# Side-Chain Changes in a Three-Helix Minibinder against a MarR Family Transcriptional Regulator

The target is a DNA-binding MarR family transcriptional regulator from Actinomycetes.

Target sequence: MSEPPPEPPATGAGGTPDPLAVAMRELLTLTALARTVMARRLGMSVHDLEAVEHVMLSPEPVGPADLSRLLGVSTAAATQSVHRLQAAGHMEREPHPVDGRRKVLRVTSSGADHVVAELRPLLRLTAAAADGLDERDRRAVARYLGGINDAYRTFLGDGPAEPPT

Starting binder sequence: DDDDDDDDEGLTPSERRRRRLRREIDALAQLLKIFLAQEMAWAAPRIKRAVAEGDAEKAERLRRRAKRRVREFKRYFAKKIEEAERELAAA

Co-folded model of the target and the binder:
Amino acid sequence: MSEPPPEPPATGAGGTPDPLAVAMRELLTLTALARTVMARRLGMSVHDLEAVEHVMLSPEPVGPADLSRLLGVSTAAATQSVHRLQAAGHMEREPHPVDGRRKVLRVTSSGADHVVAELRPLLRLTAAAADGLDERDRRAVARYLGGINDAYRTFLGDGPAEPPT
Amino acid sequence: DDDDDDDDEGLTPSERRRRRLRREIDALAQLLKIFLAQEMAWAAPRIKRAVAEGDAEKAERLRRRAKRRVREFKRYFAKKIEEAERELAAA
């Protein structure tokens, strides 16, 4: 008579990894790969693509010094990114909305079209991922992702975002 | 364990294409909502503060920037939504 197979260990310490942690780890890896692929297709460096995205999407005004911090590169490297993007017609300088003596960056419609065209296929694919979730499951996923976002903000030295209602 | 095609048993290639177009339209609309909400969440309290401080030039610069960014988001995303809606209507 054969013994039943042993039960798998419980998730956690000494058991199988937590499925949420596994999925999150893989998502981060795939996101980094997707960014590299998109930058290559656009004929841009990853840093140049990230610069356009920060300037285009951030509601806060972004200047060259802000890009150095946001990209994790030297001020000289951030300035070179801006120069390349201006030469390509993707970026311009404009006066800061609070202090008109300072300059900030603006993405042109050419720059926006260039970047968003490569984002659309990924947006379509990821939008379908939620199709099978009811409202309760959607709230649970949003709560989990909100917690992950808060952890990243804490790690980066920001405060937690206001929780979703 | 069925894929989307099995859940859509009986769908023609045209019907599958229409479903994908509706999904794209919904995703673009959600993204537009997110960017407009983020823009207003940042700008509105700063405009209100500038008005309360009596700094009309700052308030106007902030309004002008917010209006421009809202127009830019609407133009690009609404254009893409309209393109997808035309494709859907023609499918």

Structures and binding outcomes alike are computed from predicted models, and none has been measured.

Variant 1. This variant carries four mutations: phenylalanine in place of Trp42, glutamate in place of Arg65, and arginine in place of both Tyr76 and Lys80. For this variant, the predicted binding affinity declines, and the starting design remains the incumbent. In the incumbent, the binder's Trp42 (helix 2) lies against the target's Pro59, Glu60 and Pro61, Arg65 (helix 3) hydrogen-bonds to the backbone of Pro59, and Lys80 rests on Arg120. Tyr76 has no steady partner. The model finds no reliable placement for the variant, so the decline cannot be assigned to any one mutation.

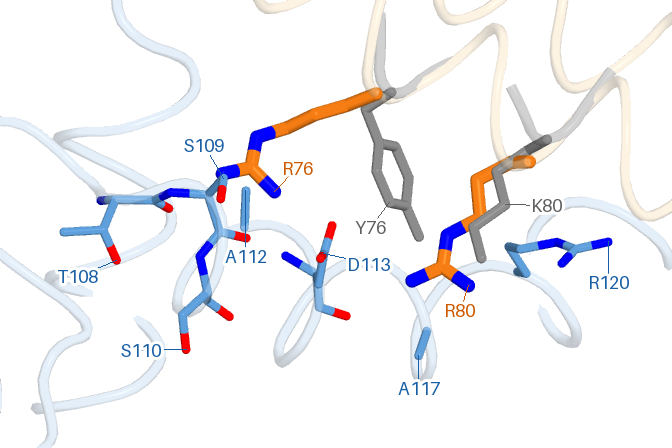
Arginine in place of Tyr76 and of Lys80, with the variant laid onto the earlier design's pose; old side chains are gray, new ones orange, and target residues, including Asp113 and Arg120, blue. Only one of the repeated predictions is pictured each time, with dashes for its possible hydrogen bonds; the discussion ignores those that don't recur across predictions.

Variant 2. The single mutation is asparagine in place of Arg69. Between this mutation and predicted binding to the target, the direction is downward, and the incumbent stands. Arg69, on helix 3 of the binder, hydrogen-bonds through its side chain to the backbone of the target's Met56 and Ser58. The variant has no dependable modelled pose, so its new contacts are unknown. A plausible reason is that the shorter, uncharged asparagine cannot replace the long arginine here.

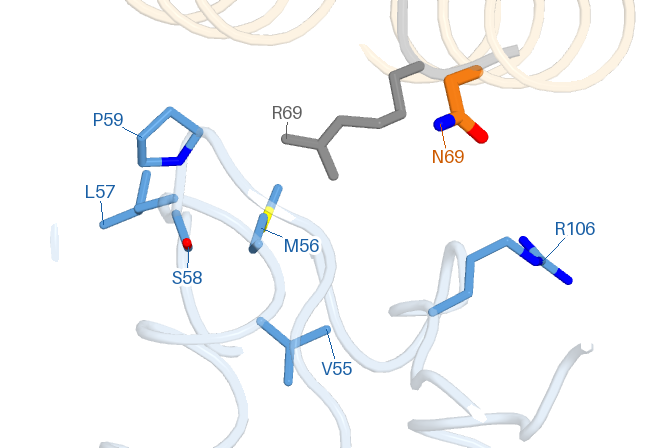
Asparagine in place of Arg69, drawn with the target's Met56, Leu57, Ser58 and Pro59.

Variant 3. Here glutamate stands in place of Arg75. Taken on its own, the mutation appears to be binding-neutral in the predictions, and the incumbent is kept. Arg75, on helix 3, only grazes the target's Ser109, and Glu75 makes no lasting contact at all. Reversing the charge probably matters little because the incumbent has so little interaction here to lose.

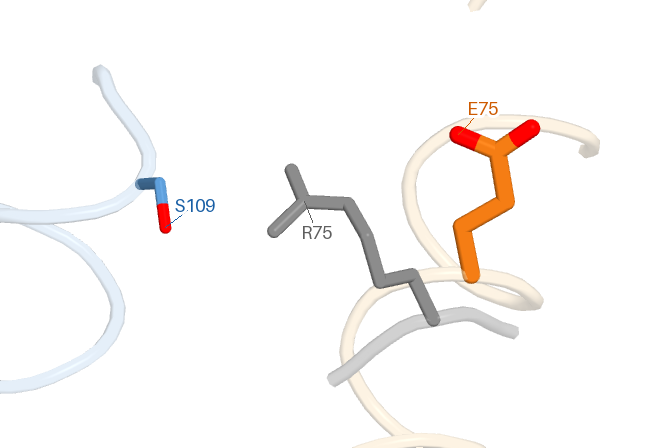
Glutamate in place of Arg75, drawn with the target's Ser109.

Variant 4. Glutamate now stands in place of Lys80. For this variant, the predicted binding affinity improves, and it becomes the incumbent. Lys80 sits near the end of helix 3 against the target's Arg120, positive beside positive. Glu80 keeps that contact and adds a salt bridge to Arg120, and the opposite charge is the likely reason for the gain. Nearby, the binder's Arg75 now forms a salt bridge with Asp113, while Glu24 gives up its own bridge to Arg120.

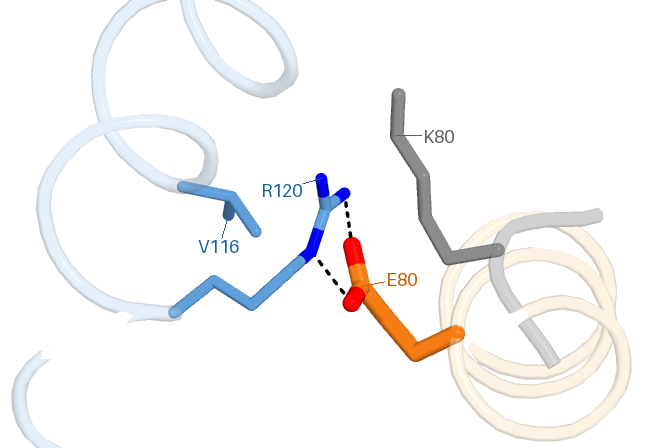
Glutamate in place of Lys80, drawn with the target's Val116 and Arg120.

Variant 5. The same position changes again, with arginine in place of Glu80. Between this mutation and predicted binding, the direction is downward, so Glu80 stays in the incumbent. Arg80 is not idle: it forms a salt bridge with the target's Asp113 and touches Val116 and Arg120. Glu24 also regains its bridge to Arg120, but Arg75 loses its own to Asp113. The likely cost is that a positive side chain once more lies against the positive Arg120.

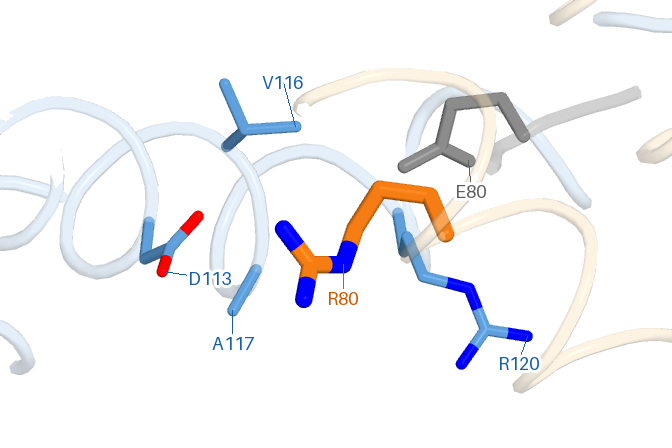
Arginine in place of Glu80, drawn with the target's Asp113, Val116, Ala117 and Arg120.

Variant 6. Two mutations come together: lysine in place of Arg65 and lysine in place of Glu80. Taken together, they appear to disfavor binding strongly in the predictions, and the incumbent is unchanged. Its Arg65 hydrogen-bonds to the backbone of the target's Pro59 and lies against Pro61 and Pro97, while Glu80 pairs with Arg120. No trustworthy pose emerges for the variant. Returning a positive charge to position 80 probably contributes, but the share due to Lys65 cannot be separated.

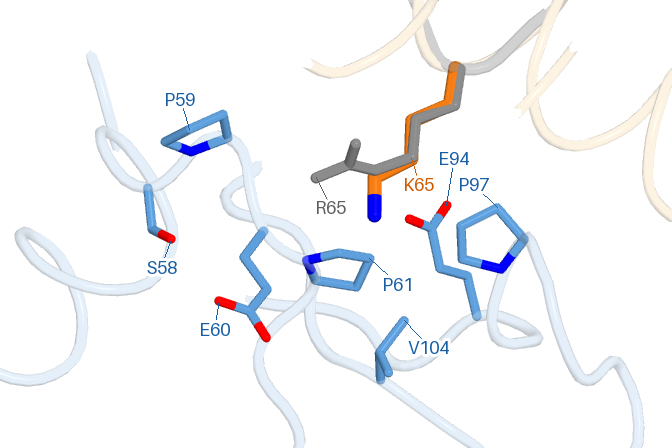
Lysine in place of Arg65, with the variant laid onto the earlier design's pose, near the target's Pro59, Glu60, Pro61 and Pro97.

Variant 7. Four mutations are combined: tyrosine in place of Trp42, glutamate in place of Arg65, and arginine in place of Tyr76 and of Glu80. For this variant, the predicted binding affinity declines sharply, and the incumbent holds. The binder adopts a different pose. Tyr42 leaves the target's Pro59, Glu60 and Pro61 for Glu94, Pro97, Val104 and Arg106, and Glu65 touches nothing steadily. Arg76 and Arg80 both reach Asp113, but Arg80 also sits close to the like-charged Arg120. These new bridges evidently do not compensate for the altered docking, though no single mutation can be blamed.

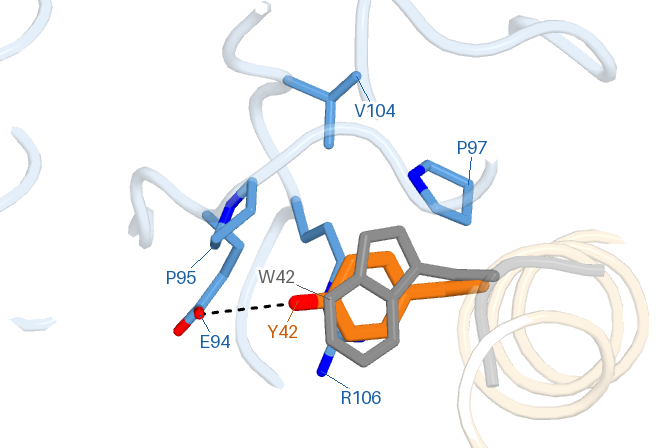
Tyrosine in place of Trp42, with the old binder laid onto the new pose, near the target's Glu94, Pro97, Val104 and Arg106.

Variant 8. The mutations are leucine in place of Arg61, glutamate in place of Arg75, lysine in place of Glu83 and arginine in place of Glu87. Between this set and predicted binding, the direction is downward, and the incumbent remains. Leu61 exchanges a hydrogen bond to the backbone of the target's Pro97 for contact with Pro97 and Val98. Glu75 loses the salt bridge to Asp113. Arg87 gives up a bridge to Arg124 and comes near Arg120, while Lys83 finds no steady partner. Lost charge pairing is a likely contributor, but the pose also shifts and the effects cannot be divided.

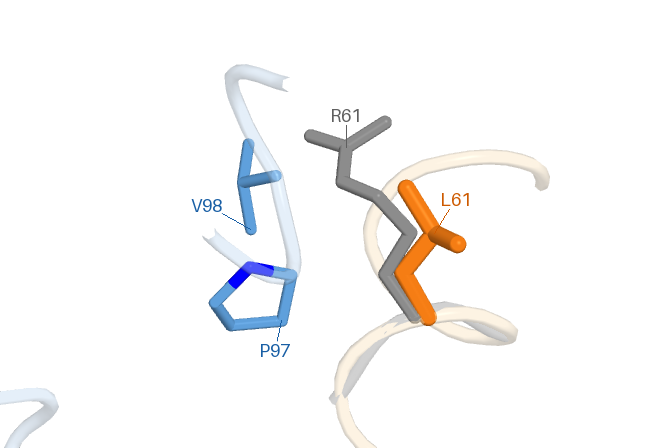
Leucine in place of Arg61, with the old binder laid onto the new pose, drawn with the target's Pro97 and Val98.

Variant 9. Glutamine stands in place of Glu39, and arginine in place of Glu83. Taken together, the two mutations appear to favor binding in the predictions, and this variant becomes the incumbent. Glu39, on helix 2, hardly meets the target's Pro59, whereas Gln39 hydrogen-bonds to the backbone of Ser58. Arg83 lies against Arg124 despite their like charge. The new hydrogen bond offers the more natural explanation, but neither mutation is tested alone.

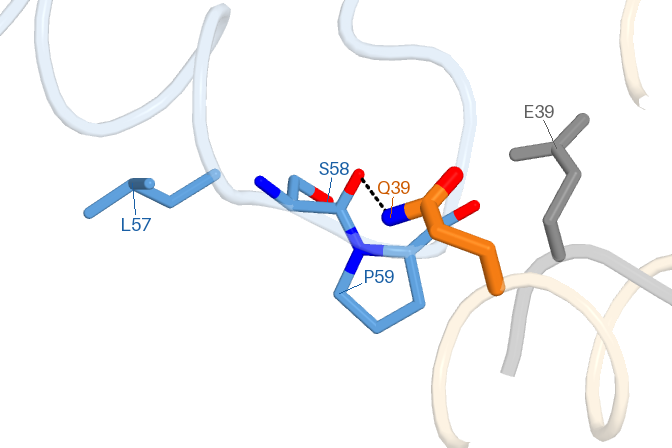
Glutamine in place of Glu39, drawn with the target's Leu57, Ser58 and Pro59.

Variant 10. Glutamate stands in place of Arg61, and tyrosine in place of Phe73. For this variant, the predicted binding affinity declines, and the incumbent is retained. Glu61 still touches the target's Pro97 but loses the hydrogen bond to its backbone. Tyr73 exchanges Phe73's contact with Leu57 for hydrogen bonds to the backbone of Leu57 and Ser58. As the pose shifts, Gln39 loses its bond to Ser58. That loss may offset what Tyr73 gains, although the contacts do not settle which mutation is responsible.

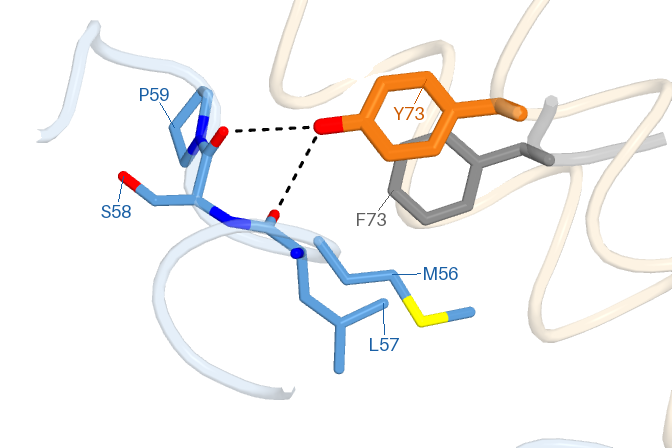
Tyrosine in place of Phe73, drawn with the target's Met56, Leu57, Ser58 and Pro59.

Variant 11. Four mutations enter: isoleucine in place of Arg23, lysine in place of Glu24, arginine in place of Lys58 and glycine in place of Arg65. Between this set and predicted binding, the direction is steeply downward, and the incumbent stays. Its Arg23 forms a salt bridge with the target's Asp131, Glu24 lies on Arg124, Lys58 on Val98, and Arg65 on Pro61 and Pro97. The variant's placement is unresolved. Removing a charge that pairs with Asp131 and setting lysine near Arg124 are both plausible costs, but they are not isolated.

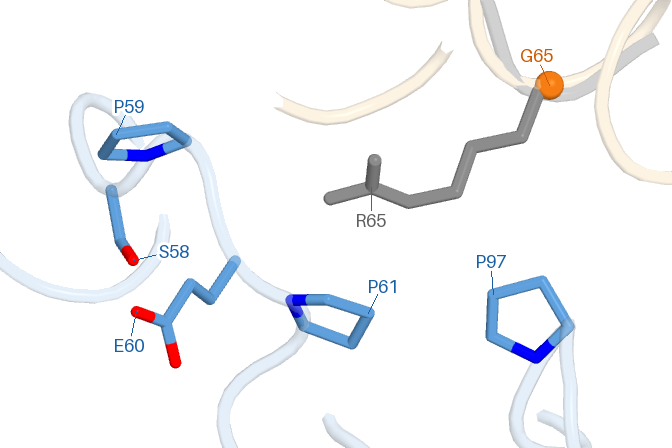
Glycine in place of Arg65, with the variant laid onto the earlier design's pose, near the target's Pro59, Glu60, Pro61 and Pro97.

Variant 12. The mutations are alanine in place of Lys58, glutamate in place of Arg69 and of Arg75, and arginine in place of Tyr76. Taken together, they appear to disfavor binding strongly in the predictions, and the incumbent is unchanged. In it, Arg69 hydrogen-bonds to the backbone of the target's Met56 and Ser58, Arg75 bridges to Asp113, and Tyr76 lies among Met56, Ala112 and Val116. The model gives no firm pose for the variant. Placing a charge at the largely nonpolar site of Tyr76 is one probable cost among several.

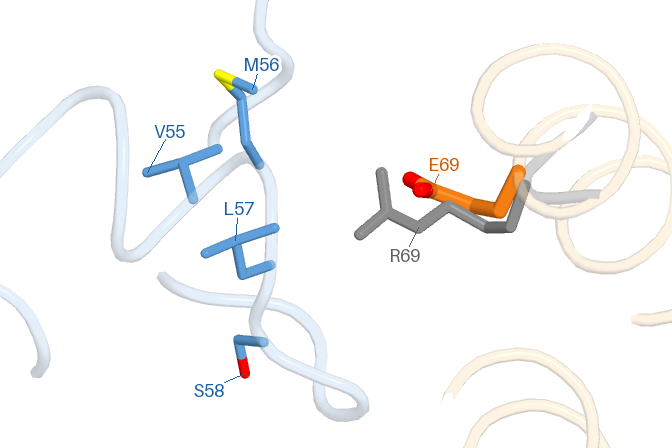
Glutamate in place of Arg69, with the variant laid onto the earlier design's pose, near the target's Val55, Met56, Leu57 and Ser58.

Variant 13. Arginine stands in place of Lys79, and glutamine in place of Glu80. For this variant, the predicted binding affinity declines, and the incumbent is kept. Arg79 makes only fleeting contact with the target's Asp113. Gln80 hydrogen-bonds to Asp113 and Arg120 and touches Val116 and Ala117, but it cannot form the salt bridge that Glu80 makes with Arg124. The missing negative charge is a likely factor, alongside a shifted pose in which Arg75 also loses its bridge to Asp113.

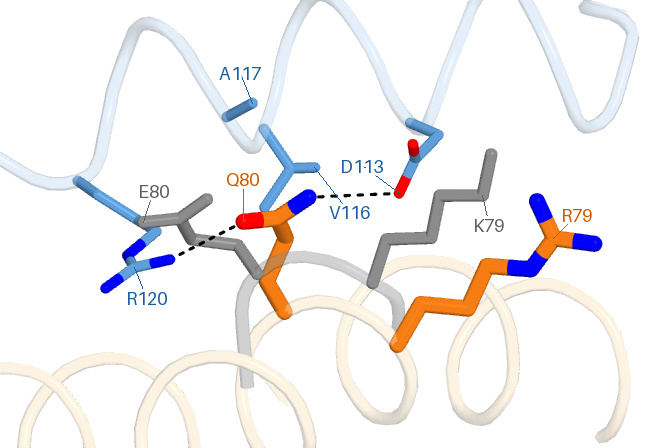
Glutamine in place of Glu80 and arginine in place of Lys79, with the old binder laid onto the new pose, near the target's Asp113 and Arg120.

Variant 14. Four mutations are made: alanine in place of Leu62, asparagine in place of Arg69, aspartate in place of Glu80 and glutamate in place of Arg83. Between this set and predicted binding, the direction is steeply downward, and the incumbent stands. Ala62 loses Leu62's contact with the target's Pro97, and Glu83 loses Arg83's contact with Arg124. Asn69 hydrogen-bonds to the backbone of Pro59 instead of Met56 and Ser58. Asp80 still bridges to Arg120, so the fall probably reflects losses elsewhere, including the smaller side chain at position 62.

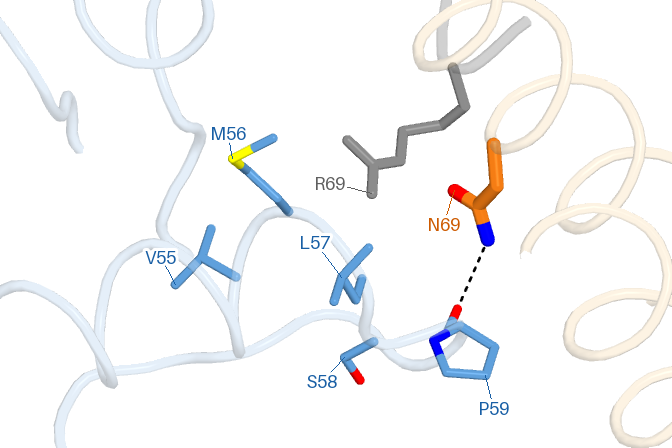
Asparagine in place of Arg69, drawn with the target's Met56, Leu57, Ser58 and Pro59.

Variant 15. The mutations are methionine in place of Ala27, arginine in place of Lys58, histidine in place of Leu62 and lysine in place of Arg65. Taken together, they appear to disfavor binding strongly in the predictions, and the incumbent remains. Its Ala27 rests on the target's Ala127, Lys58 on Val98, Leu62 on Pro97, and Arg65 on Pro61 and Pro97. With no reliable pose for the variant, the contacts leave the result unexplained.

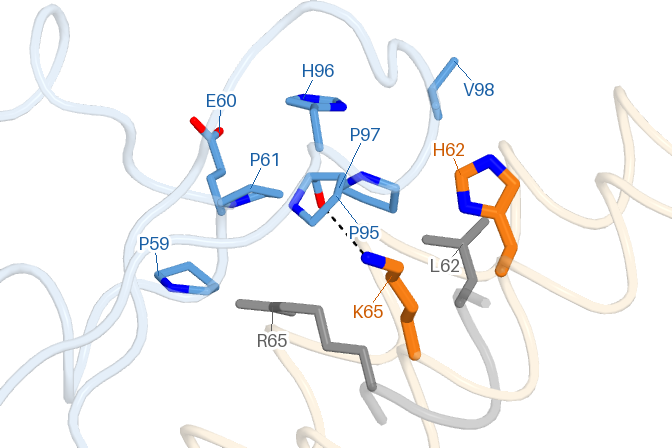
Lysine in place of Arg65 and histidine in place of Leu62, drawn with the target's Glu60, Pro61, Pro97 and Val98.

Variant 16. Four mutations come together: aspartate in place of Glu24, leucine in place of Arg61, tyrosine in place of Arg65 and methionine in place of Tyr76. For this variant, the predicted binding affinity improves, and it becomes the incumbent. Asp24 gains salt bridges to the target's Arg120 and Arg124. Leu61 rests on Val98, and Tyr65 meets Glu60, Pro61 and Pro97 while hydrogen-bonding to the backbone of Pro59. Met76 keeps Tyr76's contacts with Met56, Ala112 and Val116. Better charge pairing and more nonpolar contact may both help, but their shares are unknown.

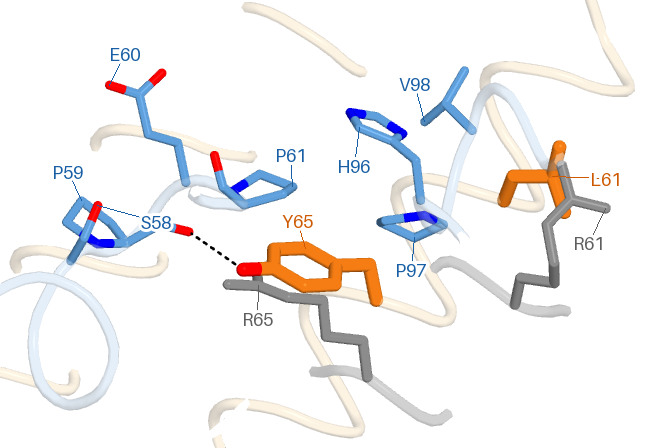
Tyrosine in place of Arg65 and leucine in place of Arg61, drawn with the target's Pro59, Glu60, Pro61, Pro97 and Val98.

The last variant is the overall best, and its predicted binding is far better than that of the starting design.

Final binder sequence: DDDDDDDDEGLTPSERRRRRLRRDIDALAQLLKIFLAQQMAWAAPRIKRAVAEGDAEKAELLRRYAKRRVREFKRMFAKEIERAERELAAA

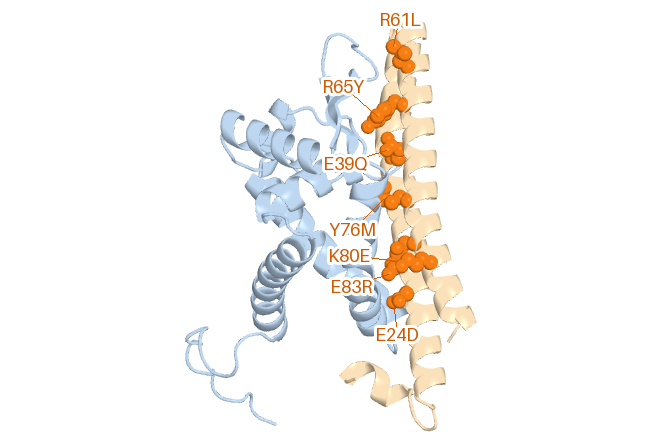
The whole final complex, with the target in pale blue, the binder in pale orange, and the side chains that differ from the start as orange spheres.

What the predictions favor is a binder whose charges and nonpolar side chains each meet a matching part of this target. The clearest lesson concerns position 80, which faces the target's Arg120: glutamate is favored over lysine and arginine in single-mutation comparisons, and glutamine fares worse in a pair. Position 24 also appears to suit a negative side chain, with aspartate present in the best design, while Arg23 pairs with Asp131. Position 69 favors arginine, which reaches the backbone of Met56 and Ser58; asparagine is worse even alone.

Around the target's Pro59, Pro61, Pro97 and Val98, the best design uses Trp42, Leu62 and Tyr65, and every set that replaces Trp42 or Leu62 does worse. Tyrosine at position 65 is promising but not isolated, and leucine at position 61 appears in both a losing and a winning set. Position 76 seems to want a large, mostly nonpolar side chain, since each set placing arginine there declines. Gln39 offers a useful polar contact near Pro59.

The patterns to avoid are positive charge at position 80, arginine at position 76 and loss of Arg69. Extra salt bridges are no guarantee either, as several variants gain them and still decline. Lessons drawn from combined mutations remain tentative until each change is tested alone.